# Fitting a minibinder to a phage tail assembly protein

This site on a phage tail assembly protein posed a mixed chemical problem. Its helices exposed aliphatic and aromatic side chains right beside acidic and basic ones, so a binder had to cover greasy surface while accommodating charges that are costly to take out of water.

Target sequence: MTTIKKLPSWLELTEEGATITLRKAVEINQIKVNRLSLRAPTVKDVQQATVQSGGDAEKRELILFASLTQAGDKDIAGMTVVDYNRLQAGYFRLVEDDEPYPYND

Starting minibinder, 71 residues: SIEEIRRKLEEVGKNFDEKSKRLIEEFIEAVERGEELRAIMLELSIPGWLHKMGYDKEKPEVVKLLEEAMQ

Here is the predicted structure of the unmutated complex.
Amino acid sequence: MTTIKKLPSWLELTEEGATITLRKAVEINQIKVNRLSLRAPTVKDVQQATVQSGGDAEKRELILFASLTQAGDKDIAGMTVVDYNRLQAGYFRLVEDDEPYPYND
Amino acid sequence: SIEEIRRKLEEVGKNFDEKSKRLIEEFIEAVERGEELRAIMLELSIPGWLHKMGYDKEKPEVVKLLEEAMQ
């Protein structure tokens, strides 16, 4: 029997990555949305965000998340802190290897 | 200095669980070894982990210290 890992009600996995449900609608590309989808990040995504931010950690995170969600970085900066925390958790879920080795020891 | 930042991180996270402490230590090790990409990836992932673990009160100071270490 495989143990099913529970996700918060506001986080769901998709074929492309993950989708978070927002507590407060945010304007993304001039459209108010209640959900935000992230694609799985690649090493290239991280490297490109690093270059574009000039190495500034806060700007890097905003640029990366904007790229993964197909949004503007100013759009992401307009999120409430609660919803931004959800976005960070969704990002972590995508980079965490949560599949156990196929054998139970 | 990286040693001062390590000390501050250990203090902020003194009551963290072992996995959280290890993740922060891996970040410090990456910085010390000049493994820039690994350090960046850890810096990007730690805030979401801290939120998952419920360390939201400590998270802002941890994030600040990670940023200082990367400079």

None of these binders was made or tested, and both the structures and the binding effects are predictions. Each step placed one or two substitutions in the best binder so far, called the reference, and was compared with it.

## 1. I40->V and K59->L

I40, in the binder's third helix, rested against target R60, while K59, in the fourth, hydrogen-bonded to target N85 and Q88. Think of this pair as a large downgrade to predicted binding. No reliable pose emerged. Valine has less reach and leucine's side chain cannot hydrogen-bond, so either could have been responsible.

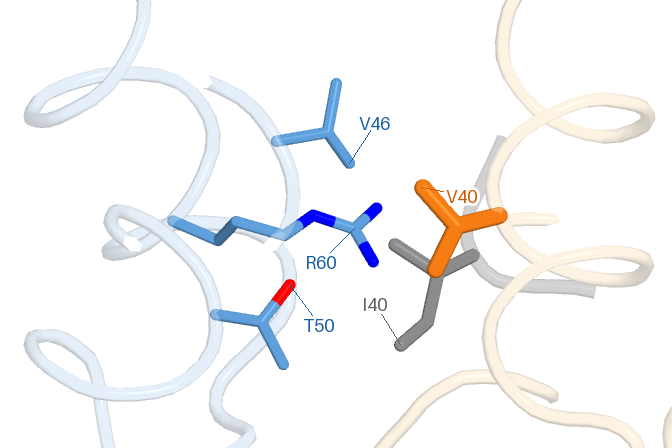
I40->V near target V46, T50 and R60, with the old side chain gray, the new one orange and target residues blue. The close-ups each come from a single predicted structure, whose polar contacts are dashed; the description keeps to bonds found in a majority of the models.

## 2. G48->H

G48, in helix 3, grazed target Q88, A89 and F92. With histidine there, predicted binding went down sharply. The complex could not be modelled confidently, perhaps because glycine had allowed an approach too close for a ring.

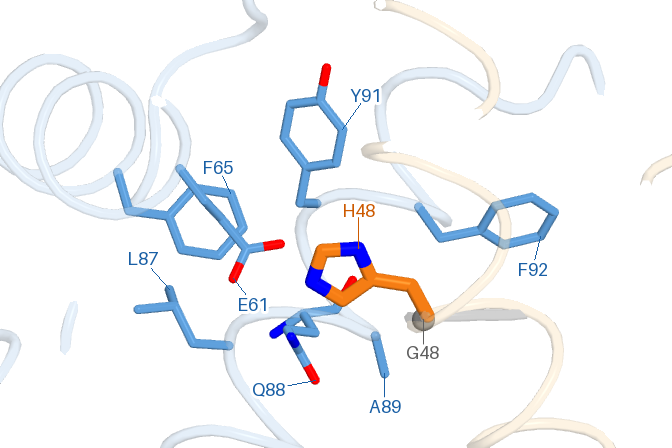
G48->H laid onto the reference pose, near target Q88, A89, Y91 and F92.

## 3. H51->E

Further along helix 3, H51 leaned on target N85. The glutamate variant was predicted to bind far less avidly than the reference. Its placement was uncertain, but a carboxylate may have been costly to shield from water here.

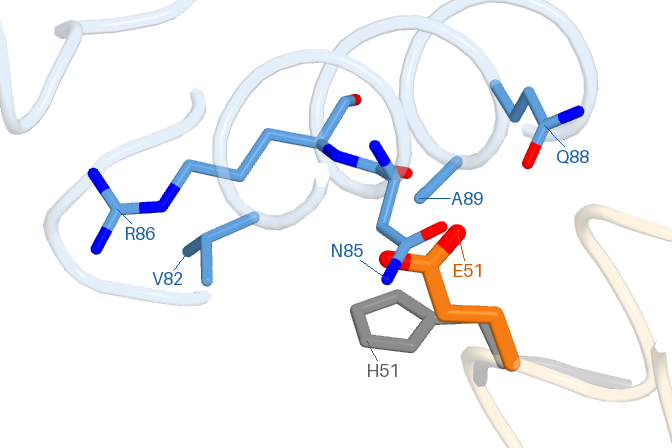
H51->E laid onto the reference pose, near target N85, R86, Q88 and A89.

## 4. E67->R

E67, in helix 4, sat against target A57. This substitution amounted to a large upgrade to predicted binding and became the reference.

Arginine kept that contact, added packing against target E58 and formed a salt bridge with target E61, although binder E43 lost its bridge to target R60. The likely benefit was exchanging a negative charge for a positive one beside an acidic patch.

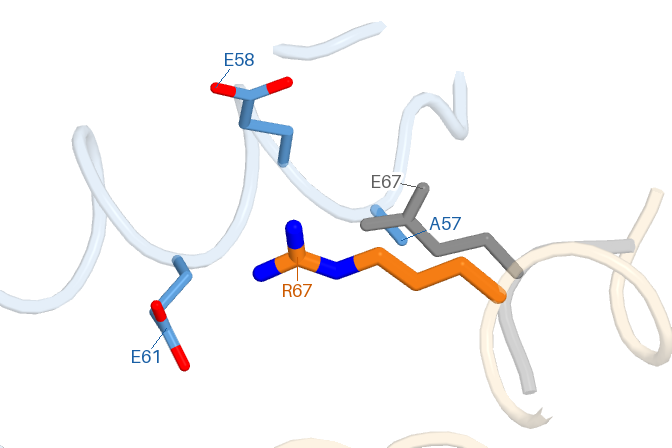
E67->R with target A57, E58 and E61.

## 5. L37->I

L37, in helix 3, lightly brushed target V43, V46 and Q47. When isoleucine replaced it, computed binding fell steeply. Of those contacts, only the faint one with Q47 survived, though binder E43 regained its bridge to target R60. Branching nearer the backbone may have withdrawn the side chain from the target's valines.

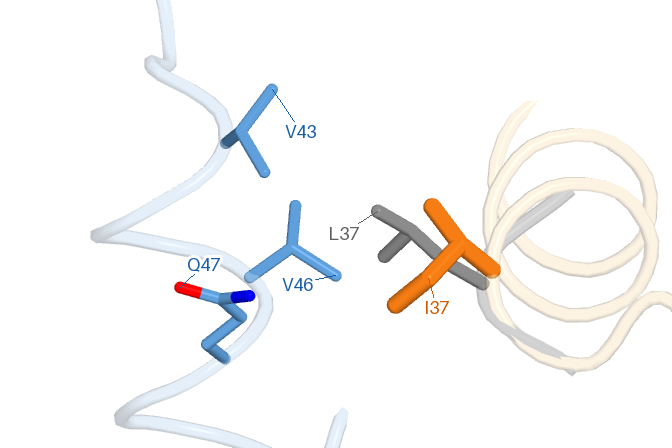
L37->I with target V43, V46 and Q47.

## 6. K59->R

Binder K59 donated hydrogen bonds to target N85 and Q88. The arginine variant was expected to bind much less avidly than the reference, and it had no dependable pose. Positive charge alone seemed insufficient, possibly because the broad guanidinium group could not fit where lysine's compact tip had.

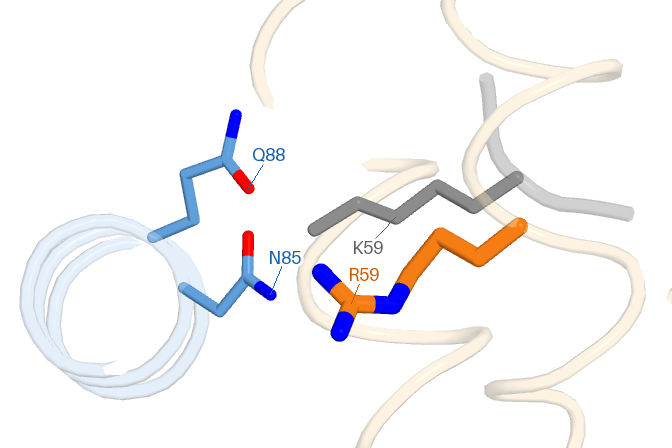
K59->R with target N85 and Q88.

## 7. K59->E

This substitution reversed the charge of the same lysine, the partner of target N85 and Q88. Think of it as a major predicted downgrade. The binder could not be placed reliably. Together with the leucine and arginine variants, this suggested a need for lysine's particular reach and hydrogen-bond geometry.

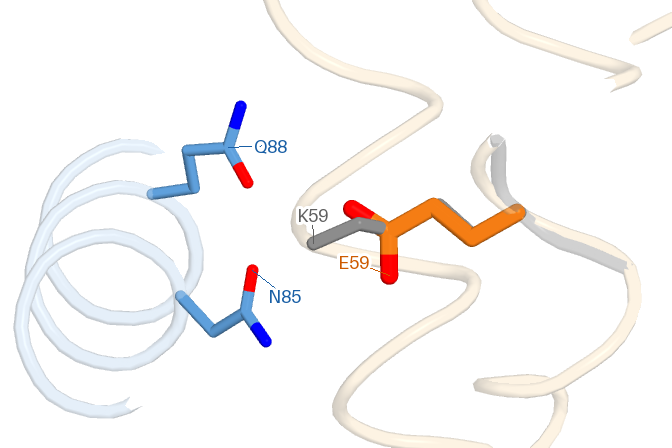
K59->E laid onto the reference pose, with target N85 and Q88.

## 8. H51->S and R67->Y

In the reference, binder H51 touched target W10 and N85, while R67 lay against target A57 and E58 and bridged to E61. With both substitutions applied, predicted binding went down.

Serine only skimmed target N85, and tyrosine preserved arginine's packing without its salt bridge. Binder E43 recovered its bridge to target R60, but binder K52 came near the like-charged target R93. Lost packing or poorer charge pairing could each explain the decline.

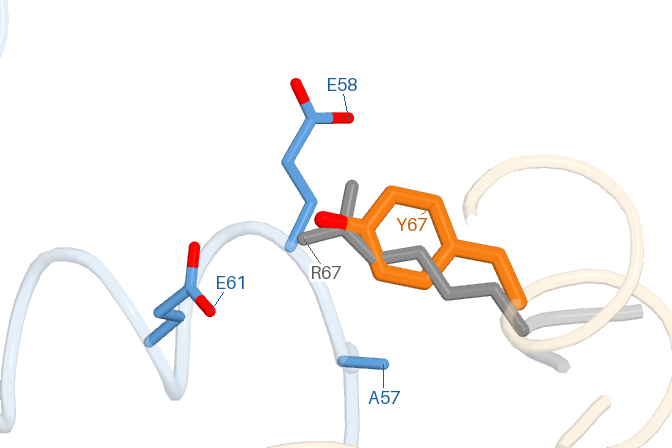
R67->Y with target A57, E58 and E61.

## 9. I40->R

Binder I40 lay against target R60. The arginine variant was predicted to bind far more weakly than the reference. No trustworthy pose was available, but repulsion between neighboring arginines was a plausible cause.

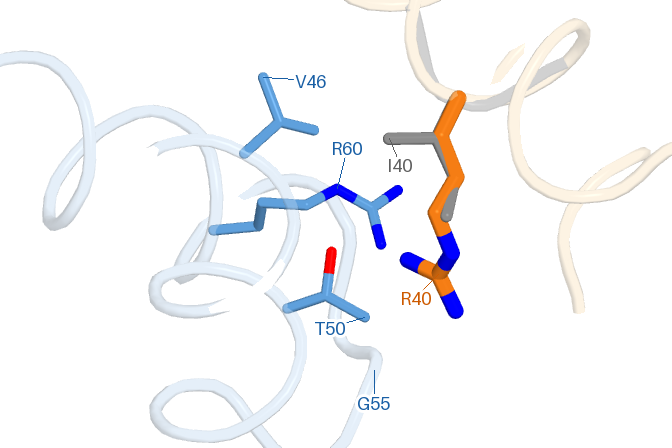
I40->R laid onto the reference pose, with target V46, T50, G55 and R60.

## 10. Q71->I

Q71, the binder's last residue, made no lasting contact with the target. Think of this substitution as neutral for predicted binding, leaving the reference unchanged. Isoleucine found no steady partner either, which probably explained the indifference.

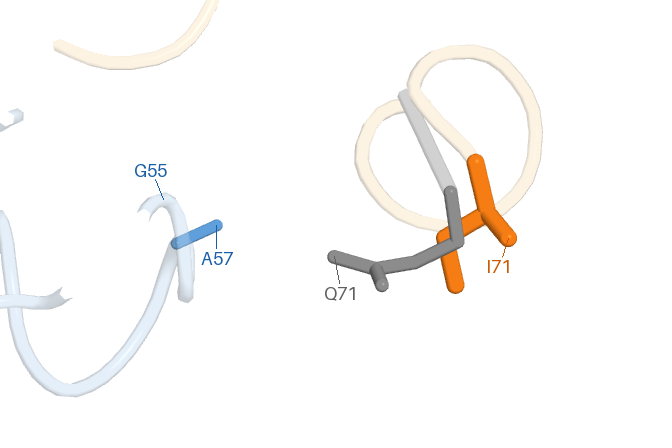
Q71->I with target G55 and A57.

## 11. L37->T

Binder L37 made glancing contact with target V43, V46 and Q47. With threonine in its place, modelled binding dropped sharply. The shorter, more polar residue had no persistent target contact. As with isoleucine, the result suggested that leucine's shape mattered more than its light contacts implied.

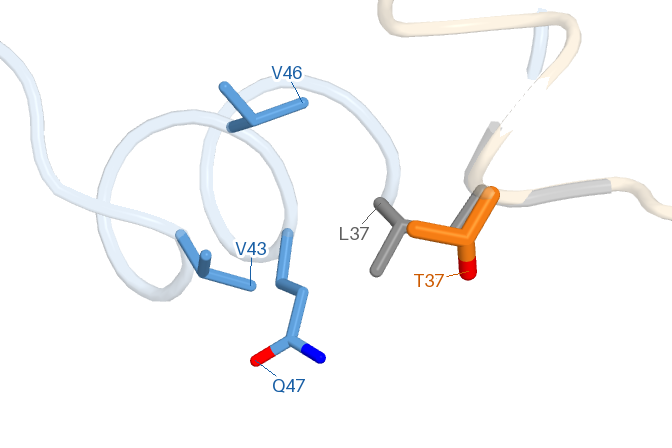
L37->T with target V43, V46 and Q47.

## 12. L44->T

L44, in helix 3, nestled among target V46, E61, L64 and Y91. The threonine variant was expected to bind far less avidly than the reference. It yielded no convincing pose, presumably because a small polar side chain could not fill this largely hydrophobic pocket.

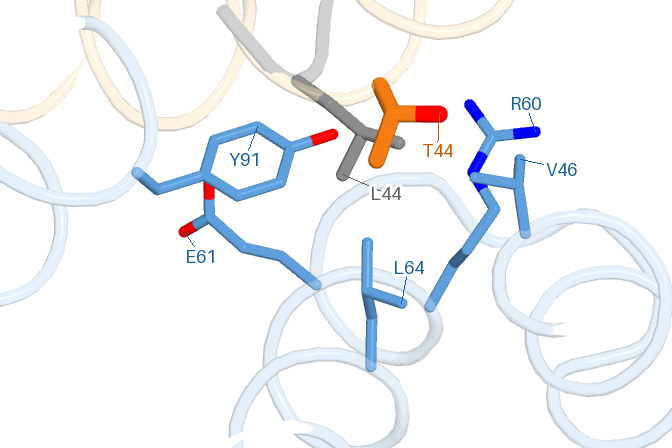
L44->T with target V46, R60, E61, L64 and Y91.

## 13. W49->K and H51->V

In helix 3, W49 pressed against target F92, and H51 against target W10 and N85. The pair was an upgrade to predicted binding, and both substitutions were carried forward.

Lysine still contacted target F92, while valine packed against target N85 and A89. Binder E43 regained its bridge to target R60, and binder R67 switched its bridge from target E61 to E58. Valine may have suited the small nonpolar surface of A89, but neither substitution was tried alone.

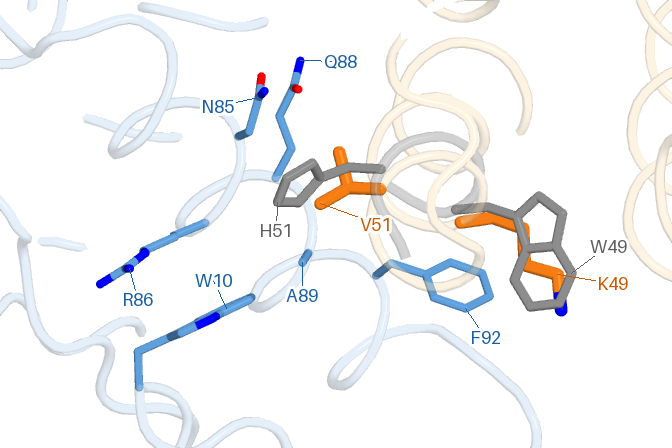
H51->V and W49->K with target W10, N85, A89 and F92.

## 14. K52->E

K52, in helix 3, touched target F92 and R93 and bridged to target E96, with its charge close to that of R93. When glutamate replaced it, predicted binding went up, giving a new reference.

E52 stayed against target F92 and formed a salt bridge with R93, probably turning repulsion into attraction. Target E96 paired with binder K19 instead, and binder R67 moved its bridge from target E58 back to E61.

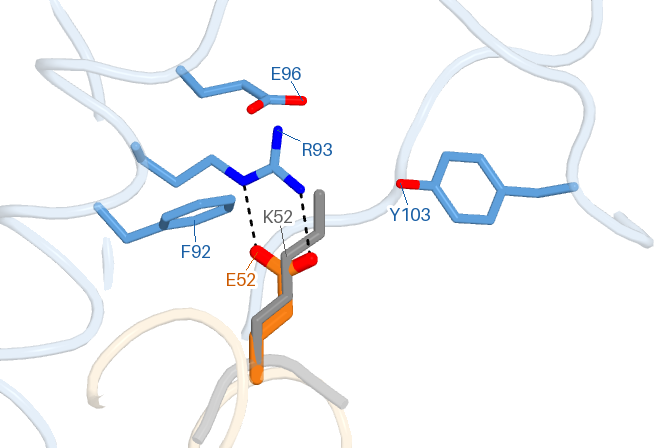
K52->E with target F92, R93, E96 and Y103.

## 15. G48->T and V51->E

Binder G48 skimmed target Q88, A89 and F92, and V51 rested on target N85 and A89. This variant was predicted to bind much less avidly than the reference, and its pose was unresolved. Crowding at 48 and an acid at 51 were both suspects, echoing steps 2 and 3.

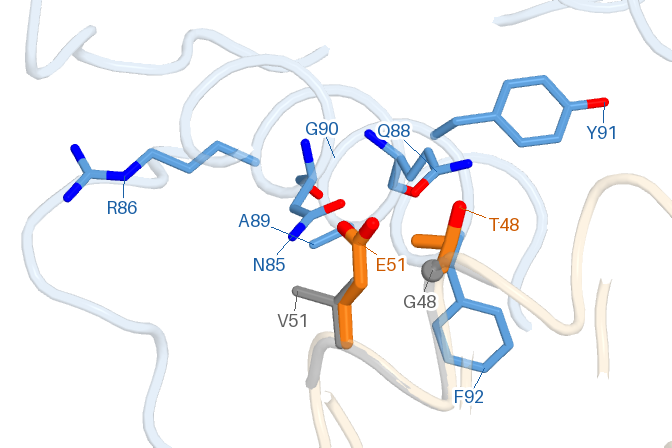
V51->E and G48->T laid onto the reference pose, near target N85, Q88, A89 and F92.

## 16. I40->L and L44->Y

Binder I40 contacted target R60, while L44 occupied the pocket of target V46, E61, L64 and Y91. Think of the combination as a severe downgrade to computed binding.

Yet the new residues kept those partners, with L40 adding target V46 and Y44 adding target R60. Binder L37 and M41 settled against target V43 and V46, respectively, while binder E52 lost its packing on target F92. These contacts did not readily explain so large a drop, though tyrosine may have been too bulky or polar for the pocket.

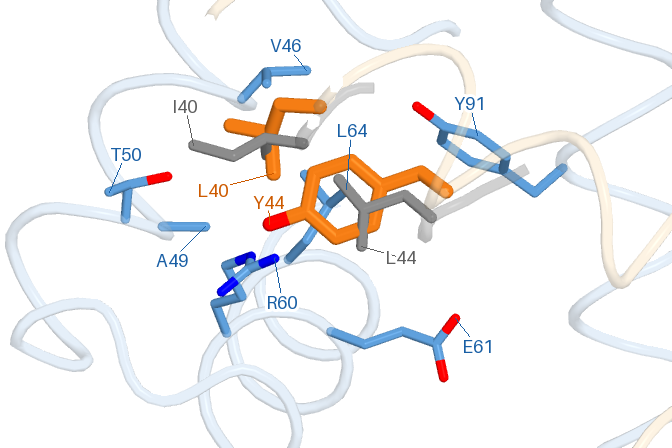
L44->Y and I40->L with target V46, R60, E61, L64 and Y91.

## 17. L23->R

L23, in helix 2, touched target F92. With arginine there, predicted binding stayed about flat, and the reference kept leucine. Arginine retained the contact and bridged to target E96, which may have added little because binder K19 already paired with that acid.

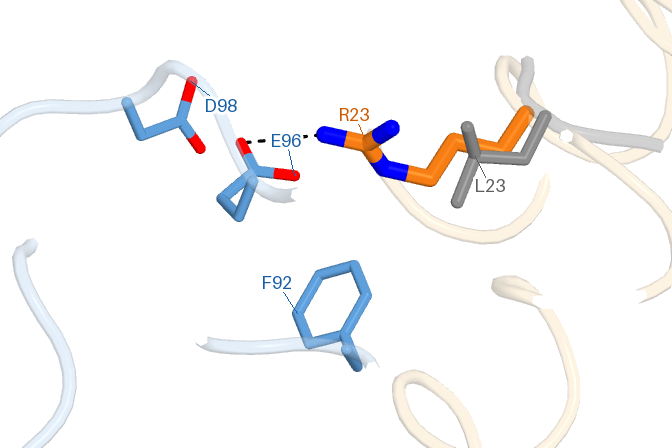
L23->R with target F92, E96 and D98.

## 18. M70->E

M70, in helix 4, only just reached target R60. The glutamate variant was expected to bind about as well as the reference and was not kept. It formed a salt bridge with target R60, but binder R67 lost its bridge to target E61, so the effects may have cancelled.

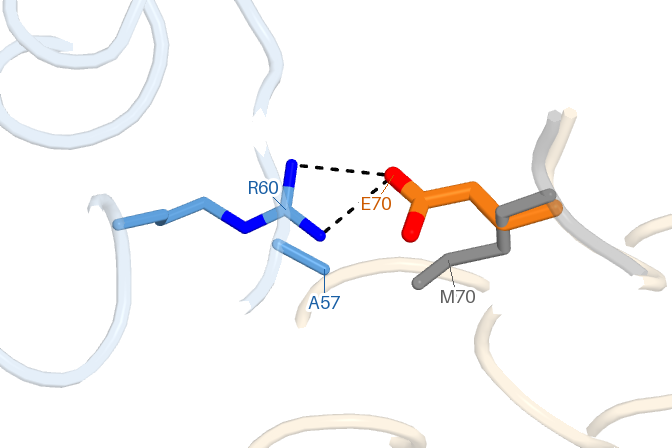
M70->E with target A57 and R60.

## What this target wants from a binder

The best design came from step 14 and carried W49->K, H51->V, K52->E and E67->R. It was predicted to bind far better than the start, with a confidently modelled interface.

Final sequence: SIEEIRRKLEEVGKNFDEKSKRLIEEFIEAVERGEELRAIMLELSIPGKLVEMGYDKEKPEVVKLLREAMQ

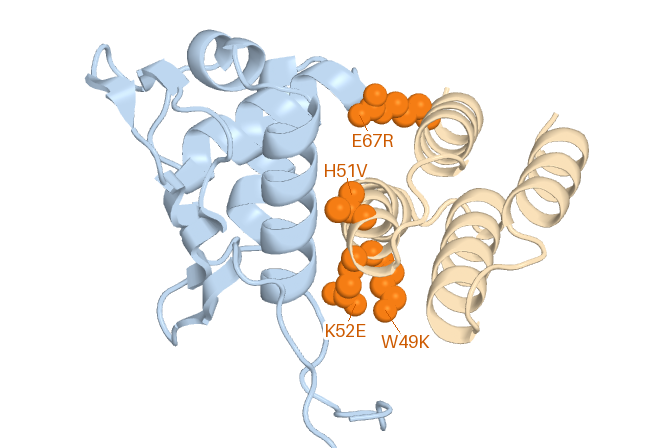
The final complex, with the target pale blue, the binder pale orange and side chains that differ from the start as orange spheres.

The predictions favored a closely fitted, nonpolar face on helix 3: L44 in the pocket of target V46, E61, L64 and Y91, I40 against target R60, and L37 near target V43 and V46. Glycine was preferred at binder position 48. V51 against target N85 and A89 was favored in combination with K49, which in the final model lay on target F92 and hydrogen-bonded to Y101, despite sitting near R93.

Around that face, the predictions favored specific polar partners: binder K59 for the target amides N85 and Q88, R67 for the acidic patch at target E58 and E61, and E52 for target R93. From helix 2, K19 paired with target E96 and L23 helped cover target F92.

They disfavored replacing binder K59 or L44, adding bulk at 48, and placing an acid at 51, arginine at 40 or a beta-branched residue at 37. Extra salt bridges from binder positions 23 and 70 brought no clear predicted gain, whereas reversing a charge that faced a like charge on the target did.